User: The target is a bacterial DUF4019 domain-containing protein.

Target sequence: MKPKSIRWRAAPIIVFAALATVTATACPAPNSPRGVVDRFIAAHYMAIDLKAAEPLCTGLALDKLHEEMRLTEGQHIDETTRKPIVHYKLTAKRESPDHIEYLFRATIDVPDGGSFEKNWMITARKQADTWKISNFSEYD

Starting antibody Fv: VH: QVQLVQSGAEVKKPGASVKVSCKAFGYTFTYDAIHWVRQAPGQGLEWVGWIGHNGPGTNYAQKFQGRVTMTRDTSISTAYMELSRLRSDDTAVYYCARADLFRISSIIWGQGTMVTVSS VL: DIQMTQSPSSVSASVGDRVTIACRASESEGGFLNWYQQRPGKAPQLLIYAAIKLKSGVPSRFSGSGSGTDFTLTINSLQPEDFATYYCQQNDYPPWTFGGGTKLEIK

Modelled complex:
């Protein structure tokens, strides 16, 4: 029996996929630019699931993910891995017809490890009819 | 304090090769890219290429394909740019610049290396 | 490739003036855009990153604005030490490309 110290974090994914509560403010459509950003954050920063993040990415974001995969080869992440609790809020958005830049302030809580603040810049770009993450970075 | 120190000035004849080094101090040589940028006298900045942490992911500007090789030795925190079959219009100051792959405010430039190609 | 067109190529101004330098991308650019100052004989120094963010230690008279294809560097209340050449650079997609530069001369 393996401690699933972060099993309850899988529930956020279920909550997003589940009912999309009728009475709450609607979540962004999954294929909208914000929807793709939220799915990327969930896969990349919350679940630490680089394979799940990969189909969401293009351009430099995809190159960065592939570099992360290579550098973490031989490490294993699964449901027994302690994962952070991430809260994030939008601080700025700059948009054009096929390109949207999202800036966030993120709080990252590691069980028994403390709390960290980070600033994220995540860029979505429309290619054909599909929004994908084209770049992501931290900034000061 | 992060710092990039480049090798000294070089004078070369046409047809020769030059290898410029760029040594990093004051940080862990991990999730970064080393870019190379040149500037001919009185001219603007021209990107030559970059090398990622792993080396095999190098990417060169099309105009330099076949003439430039970028390598790095992470054990001594040093990157290299070698340019072959030099010609007079390769005369320029060559800069290395370090960029963190995941943090956009972190670009640091070396002091530059003057490469002069003359008969 | 995203081409960066920078204007003007040079400008002459007096101490205290407000100077605006423009940079236009050939394709929509989401703000992975840098502005550099280069003094004679020196390496470029980062002034602005992410199109609008001032690098730590850069005087507040410098500001960046714009998104999409049109970006601007503004220097308010020009000082003698601002004599330099300024470059924009896109660093979203390789190859990374620079504007042609703007030489700022103090009258």
């Amino acid at each position: 029996m393996k401690p699933k110290s972060i099993r309850w974090r899988a529930a956020p994914i279920i909550v997003f996929a589940a009912l999309a509560t009728v009475t709450a403010t609607a979540c962004p459509a999954p294929n909208s630019p914000r929807g793709v950003v939220d799915r990327f954050i969930a896969a990349h920063y919350m679940a630490i699931d680089l394979k799940a993040a990969e189909p969401l990415c293009t351009g430099l974001a995809l190159d960065k993910l592939h570099e992360e995969m290579r550098l973490t080869e031989g490490q294993h992440i699964d449901e027994t891995t302690r994962k952070p609790i991430v809260h994030y809020k939008l601080t700025a958005k700059r948009e054009s017809p096929d390109h949207i830049e999202y800036l966030f302030r993120a709080t990252i809580d590691v069980p028994d490890g403390g709390s960290f603040e980070k600033n994220w810049m995540i860029t979505a770009r429309k290619q054909a009819d599909t929004w994908k993450i084209s770049n992501f970075s931290e900034y000061d | 304090q992060v710092q990039l120190v480049q090798s000294g000035a070089e004078v070369k004849k046409p047809g020769a090769s030059v290898k410029v080094s760029c040594k990093a101090f004051g940080y862990t040589f991990t999730y970064d890219a080393i870019h190379w940028v040149r500037q001919a006298p009185g001219q603007g900045l021209e990107w030559v290429g970059w090398i990622g942490h792993n080396g095999p992911g190098t990417n060169y500007a099309q105009k330099f394909q076949g003439r430039v090789t970028m390598t790095r030795d992470t054990s001594i925190s040093t990157a290299y740019m070698e340019l072959s079959r030099l010609r007079s219009d390769d005369t320029a100051v060559y800069y290395c610049a370090r960029a963190d792959l995941f943090r956009i405010s972190s670009i640091i430039w070396g002091q530059g290396t003057m490469v002069t190609v003359s008969s | 490739d995203i081409q960066m067109t920078q204007s003007p190529s040079s400008v002459s101004a007096s101490v205290g003036d407000r100077v605006t330098i423009a940079c236009r991308a050939s394709e929509s650019e989401g703000g992975f855009l840098n502005w550099y100052q280069q003094r004679p004989g020196k390496a470029p120094q980062l002034l602005i990153y992410a199109a609008i963010k001032l690098k730590s230690g850069v005087p507040s008279r410098f500001s960046g604005s714009g998104s999409g294809t049109d970006f601007t560097l503004t220097i308010n209340s020009l000082q003698p030490e601002d004599f330099a050449t300024y470059y924009c650079q896109q660093n979203d997609y390789p190859p990374w490309t620079f504007g042609g530069g703007t030489k700022l001369e103090i009258k």

All structures and binding outcomes here are computed predictions, not measurements.

The first round is light-chain K53V, numbering sequentially along each chain. In CDR-L2, K53 rests against target Y139. How does the mutation affect binding?

Expert: Unfavourably: predicted binding suffers, and the starting design remains the parent, the design that mutations are made on. The variant has no reliable pose. Valine may be too short to lie along the tyrosine ring as lysine can.

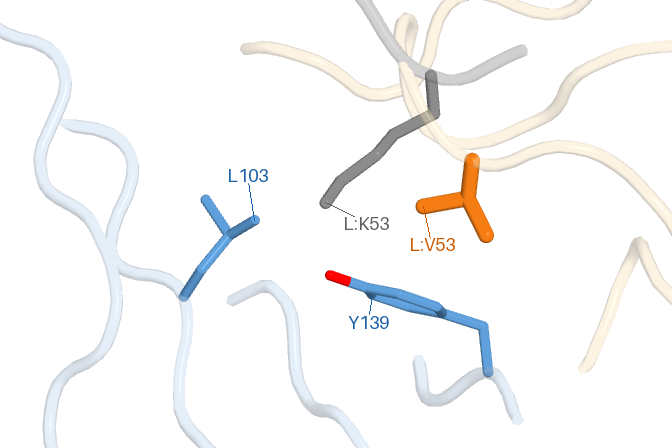
Light-chain K53V, with the old side chain gray, the new one orange, and target L103 and Y139 blue. Dashes in these pictures mark polar contacts in a single prediction; the discussion ignores those that don't recur across predictions.

User: Light-chain A50, in CDR-L2, touches target M121 and hydrogen-bonds through its backbone to target R94. Would A50E improve on the parent?

Expert: No, it is a predicted setback, with no dependable placement. A larger, charged side chain probably fits poorly against the nonpolar methionine.

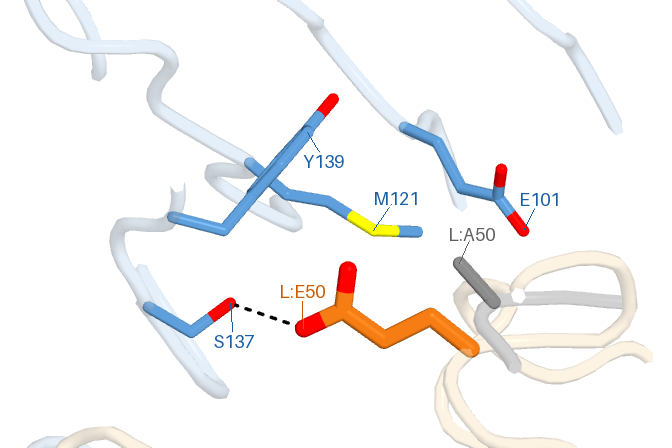
Light-chain A50E with target E101, M121, S137 and Y139.

User: Heavy-chain L101W alters a CDR-H3 residue whose backbone hydrogen-bonds to target K64. Claim: it binds better than the parent. Agree or disagree?

Expert: Disagree; it is predicted to bind worse. Its pose is uncertain, but tryptophan's bulk may keep the loop from seating.

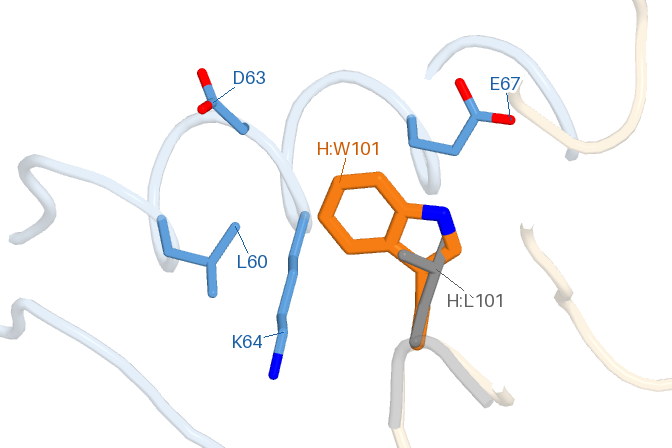
Heavy-chain L101W with target L60, D63, K64 and E67.

User: Light-chain I52, in CDR-L2, leans on target R94. Characterise the effect of I52T.

Expert: Unfavourable: modelled binding weakens, and the new contacts cannot be read reliably. Smaller, more polar threonine may cover less of the arginine's hydrocarbon stem.

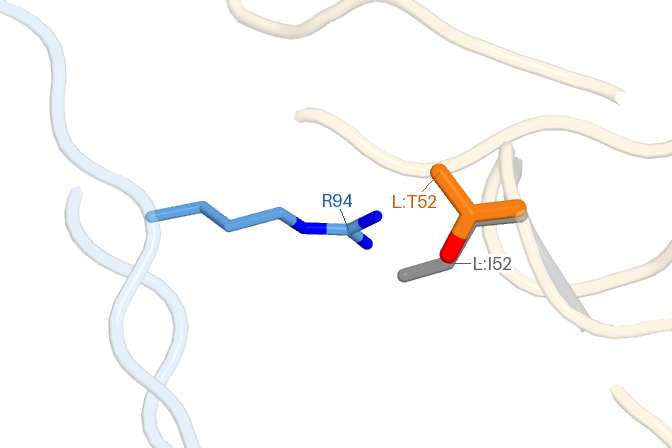
Light-chain I52T, overlaid on the parent's pose, with target R94.

User: Light-chain D92, in CDR-L3, hydrogen-bonds to target N135. Would switching to D92F help?

Expert: No, the prediction is a step back, without a trustworthy pose. Phenylalanine's side chain cannot hydrogen-bond and is plausibly too bulky for this polar spot.

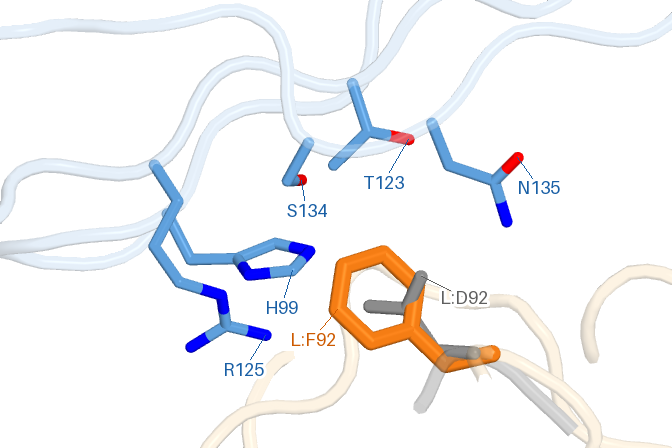
Light-chain D92F, overlaid on the parent's pose, with target H99, T123, R125, S134 and N135.

User: Light-chain E29K reverses the charge of a CDR-L1 residue that only grazes target H99. Suppose I claim it binds better.

Expert: I disagree; computed binding is worse and the pose is unsettled. So faint an original contact explains little, though lysine might be repelled by nearby target R125.

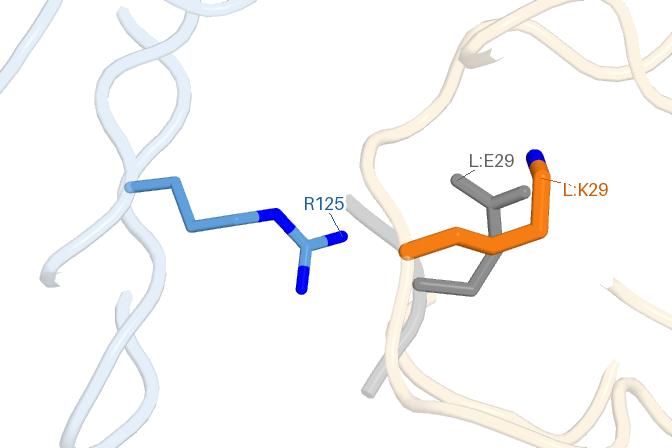
Light-chain E29K with target R125.

User: Light-chain G31, also in CDR-L1, just brushes target R94, E101 and M121. What does G31N do to binding?

Expert: Binding is predicted to suffer. No clear placement emerges, but a polar amide may be a poor match for the surface near target M121.

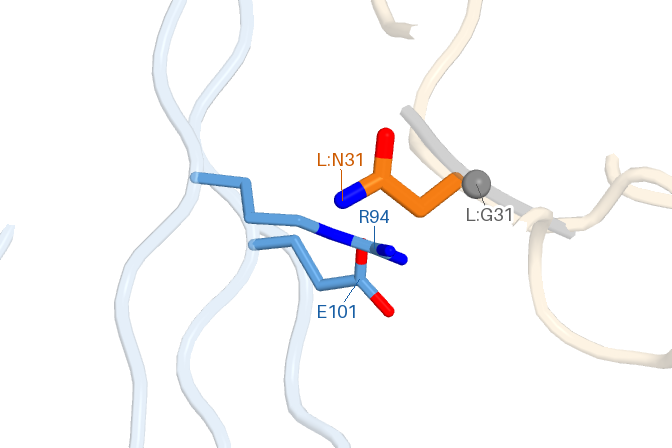
Light-chain G31N, overlaid on the parent's pose, with target R94 and E101.

User: Light-chain Y49, a framework residue, lies against target Y139. Would Y49R be an upgrade?

Expert: No, a modelled setback, so the starting design is still the parent. The variant's pose is doubtful; trading contact between two aromatic residues for a flexible, charged side chain is a likely cost.

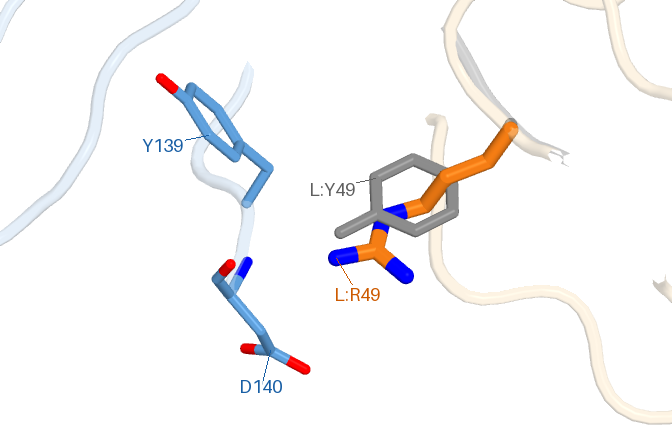
Light-chain Y49R, overlaid on the parent's pose, with target Y139 and D140.

User: Heavy-chain F102, in CDR-H3, contacts target K64, E68 and F136, and pairs backbone to backbone with target E138. Claim: F102R binds better. Agree or disagree?

Expert: Agree, it is predicted to bind better and becomes the parent. R102 keeps the pairing and adds a backbone hydrogen bond to target S137, as does heavy-chain I104. Heavy-chain Y31 now meets target E68, and light-chain D92 hydrogen-bonds to target H99. Arginine may suit the acidic surroundings and let the loop's backbone settle closer.

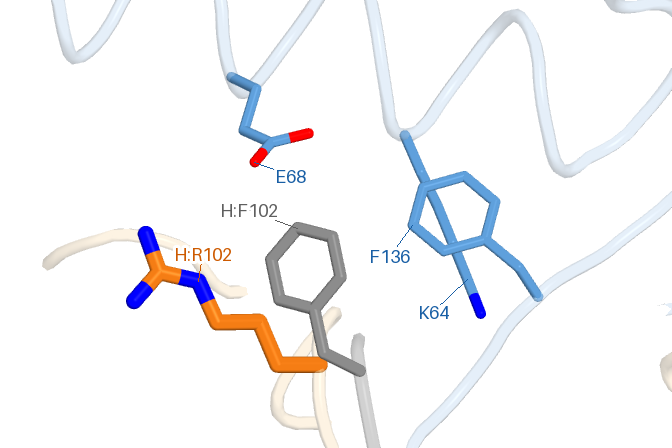
Heavy-chain F102R with target K64, E68 and F136.

User: In this parent, light-chain E29 skims target H99 and R125. Characterise the effect of E29I.

Expert: Favourable: predicted binding improves, and the mutation is carried forward. I29 only brushes target H99 and E101. Heavy-chain R102 and I104 gain contact with target E138 and M121 respectively, but lose their bonds to target S137. Heavy-chain S105 loses its hydrogen bond to target D140, and heavy-chain R103 nears the like-charged target K118.

These contacts do not clearly explain the gain. Since lysine fares worse on the earlier parent, removing the acid is probably not the whole reason.

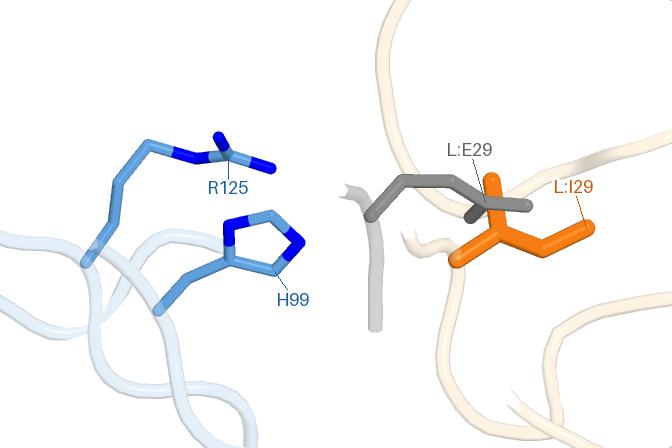
Light-chain E29I with target H99 and R125.

User: The backbone of light-chain G31 now hydrogen-bonds to target E101. Would swapping the parent for G31L improve it?

Expert: Yes, a large predicted improvement, making this the new parent. L31 nestles against target L103. Heavy-chain L101 gains packing with target K64, and light-chain S28 hydrogen-bonds to target E101, although light-chain D92 also approaches that acid. Light-chain S28, F32 and S67 lose packing with target H99, S137 and R94 respectively.

Leucine probably reaches a hydrophobic patch that glycine leaves uncovered and that asparagine, tried on an earlier parent, is too polar to suit.

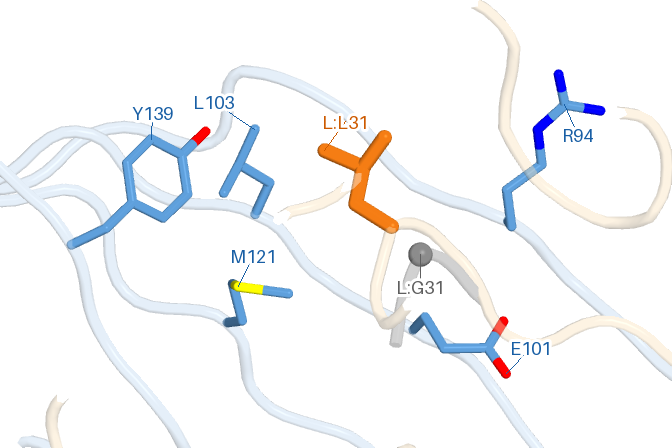
Light-chain G31L with target R94, E101, L103, M121 and Y139.

User: Light-chain L31V shortens the side chain touching target L103. Would you agree that it binds better?

Expert: I disagree; it is expected to bind far worse, so leucine stays. There is no reliable pose. Valine branches close to the backbone and has less reach, suggesting that shape matters here alongside hydrophobicity.

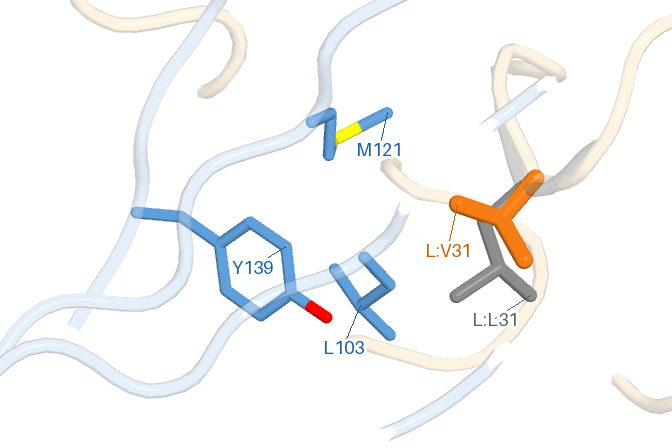
Light-chain L31V with target L103, M121 and Y139.

User: Light-chain F32, in CDR-L1, sits against target E101, M121 and N135. How does F32Y affect binding?

Expert: Very unfavourably: computed binding falls sharply. Y32 hydrogen-bonds to target S137 and the backbone of target M121, and touches both along with target N135. Heavy-chain P56 gains contact with target R70. However, heavy-chain L101 loses packing with target K64, light-chain A50 leaves target M121, and light-chain D92 loses its bond to target T123. Accommodating the hydroxyl seems to cost more elsewhere than its bonds return.

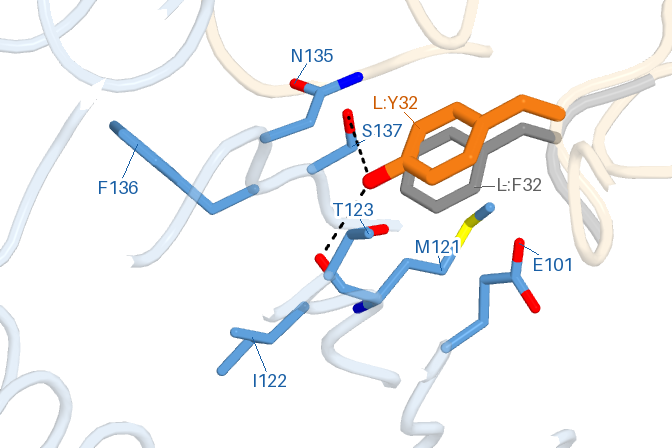
Light-chain F32Y with target E101, M121, T123, N135 and S137.

User: Heavy-chain H53, in CDR-H2, makes a backbone hydrogen bond to target E67. Would H53P improve on the parent?

Expert: No, it is a major predicted setback. P53 touches target R70 in place of that bond, while heavy-chain Y31 and I104 lose contact with target E68 and Y139 respectively. Proline restricts the backbone and lacks an amide hydrogen, so it may reshape the loop.

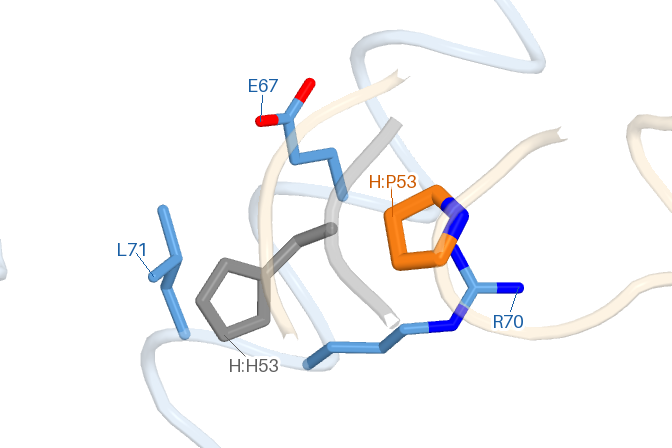
Heavy-chain H53P with target E67, R70 and L71.

User: Light-chain K53 still rests on target Y139. Claim: K53L is the better binder. Agree or disagree?

Expert: Disagree; modelled binding is far worse, with no credible placement. Both valine and leucine fall short, which suggests that lysine's unbranched reach or its charge matters, perhaps because target D140 is nearby.

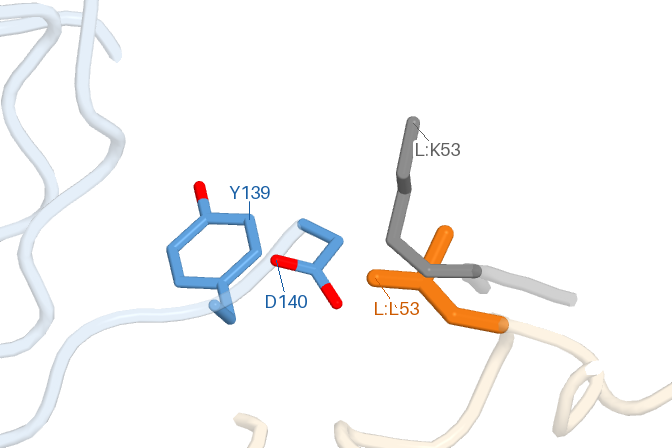
Light-chain K53L with target Y139 and D140.

User: Light-chain F32W enlarges the ring that meets target E101, M121 and N135. Characterise its effect.

Expert: Strongly unfavourable in the prediction. W32 keeps those contacts, reaches target F136 and S137, and hydrogen-bonds to target E101 and T123. Heavy-chain R102 and I104 regain backbone bonds to target S137. Yet R102 loses a hydrogen bond to target H44 and packing with target E138, and heavy-chain L101 loses its backbone bond to target K64. As with tyrosine, a larger ring appears to gain locally while unsettling CDR-H3.

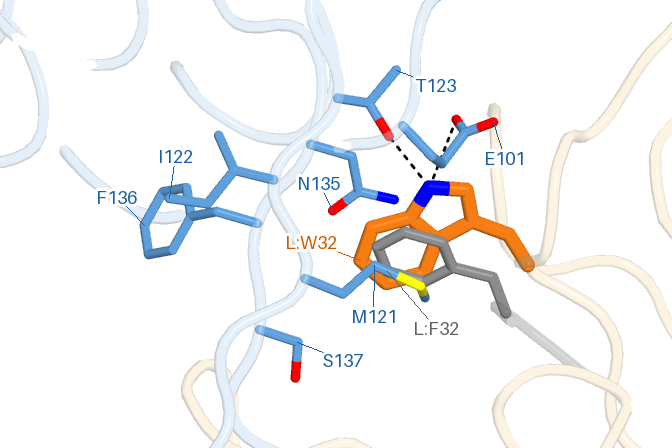
Light-chain F32W with target E101, M121, T123, N135, F136 and S137.

User: Light-chain D92 now touches and hydrogen-bonds to target T123, bonds through its backbone to target N135, and lies near the like-charged target E101. Would D92Y be an improvement?

Expert: No, a large computed setback, and the parent stands. The pose is too uncertain to read. Together with phenylalanine's result, this suggests that a small polar side chain is worth more here than relief from charge repulsion.

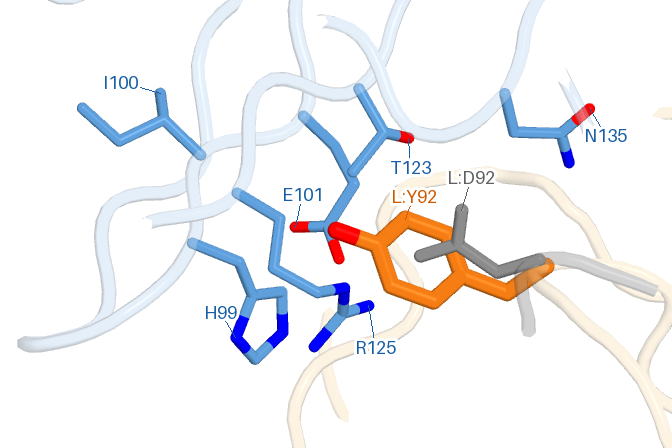
Light-chain D92Y, overlaid on the parent's pose, with target H99, E101, T123, R125 and N135.

User: Which design comes out best overall?

Expert: Heavy-chain F102R + light-chain E29I + light-chain G31L. It is predicted to bind far better than the starting design, with a confidently modelled interface.

Its sequence: VH: QVQLVQSGAEVKKPGASVKVSCKAFGYTFTYDAIHWVRQAPGQGLEWVGWIGHNGPGTNYAQKFQGRVTMTRDTSISTAYMELSRLRSDDTAVYYCARADLRRISSIIWGQGTMVTVSS VL: DIQMTQSPSSVSASVGDRVTIACRASESIGLFLNWYQQRPGKAPQLLIYAAIKLKSGVPSRFSGSGSGTDFTLTINSLQPEDFATYYCQQNDYPPWTFGGGTKLEIK

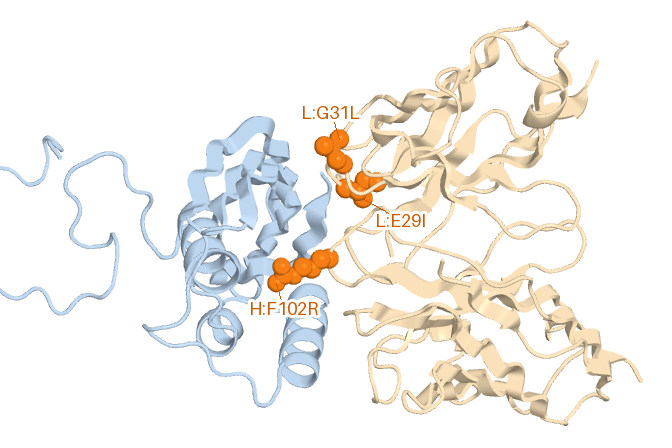
The whole complex, with the target pale blue, the binder pale orange and the side chains that differ from the start as orange spheres.

User: What does this target want from a binder?

Expert: The predictions favour close nonpolar cover over target L103, M121 and Y139. That means leucine at light-chain 31, phenylalanine at light-chain 32, tyrosine at light-chain 49, a small alanine at light-chain 50 and the long lysine at light-chain 53. Isoleucine is preferred among the residues tried at light-chain 29 and 52, though the reason at 29 is unclear.

They also favour a CDR-H3 held by backbone hydrogen bonds, from heavy-chain L101 to target K64 and from heavy-chain R102 and I104 to target E138. In the best design, that arginine also forms a salt bridge with target E68 and a hydrogen bond to target H44. The backbone of heavy-chain H53 holds target E67, while the small, polar light-chain D92 engages target T123 and N135.

The predictions disfavour larger rings at light-chain 32, aromatics at light-chain 92, tryptophan at heavy-chain 101 and proline at heavy-chain 53. In the light chain they also argue against valine or asparagine at 31, branched hydrophobics at 53, threonine at 52, and the charged replacements E29K, Y49R and A50E. Extra contacts at one position seem to help only when the rest of the interface can accommodate them.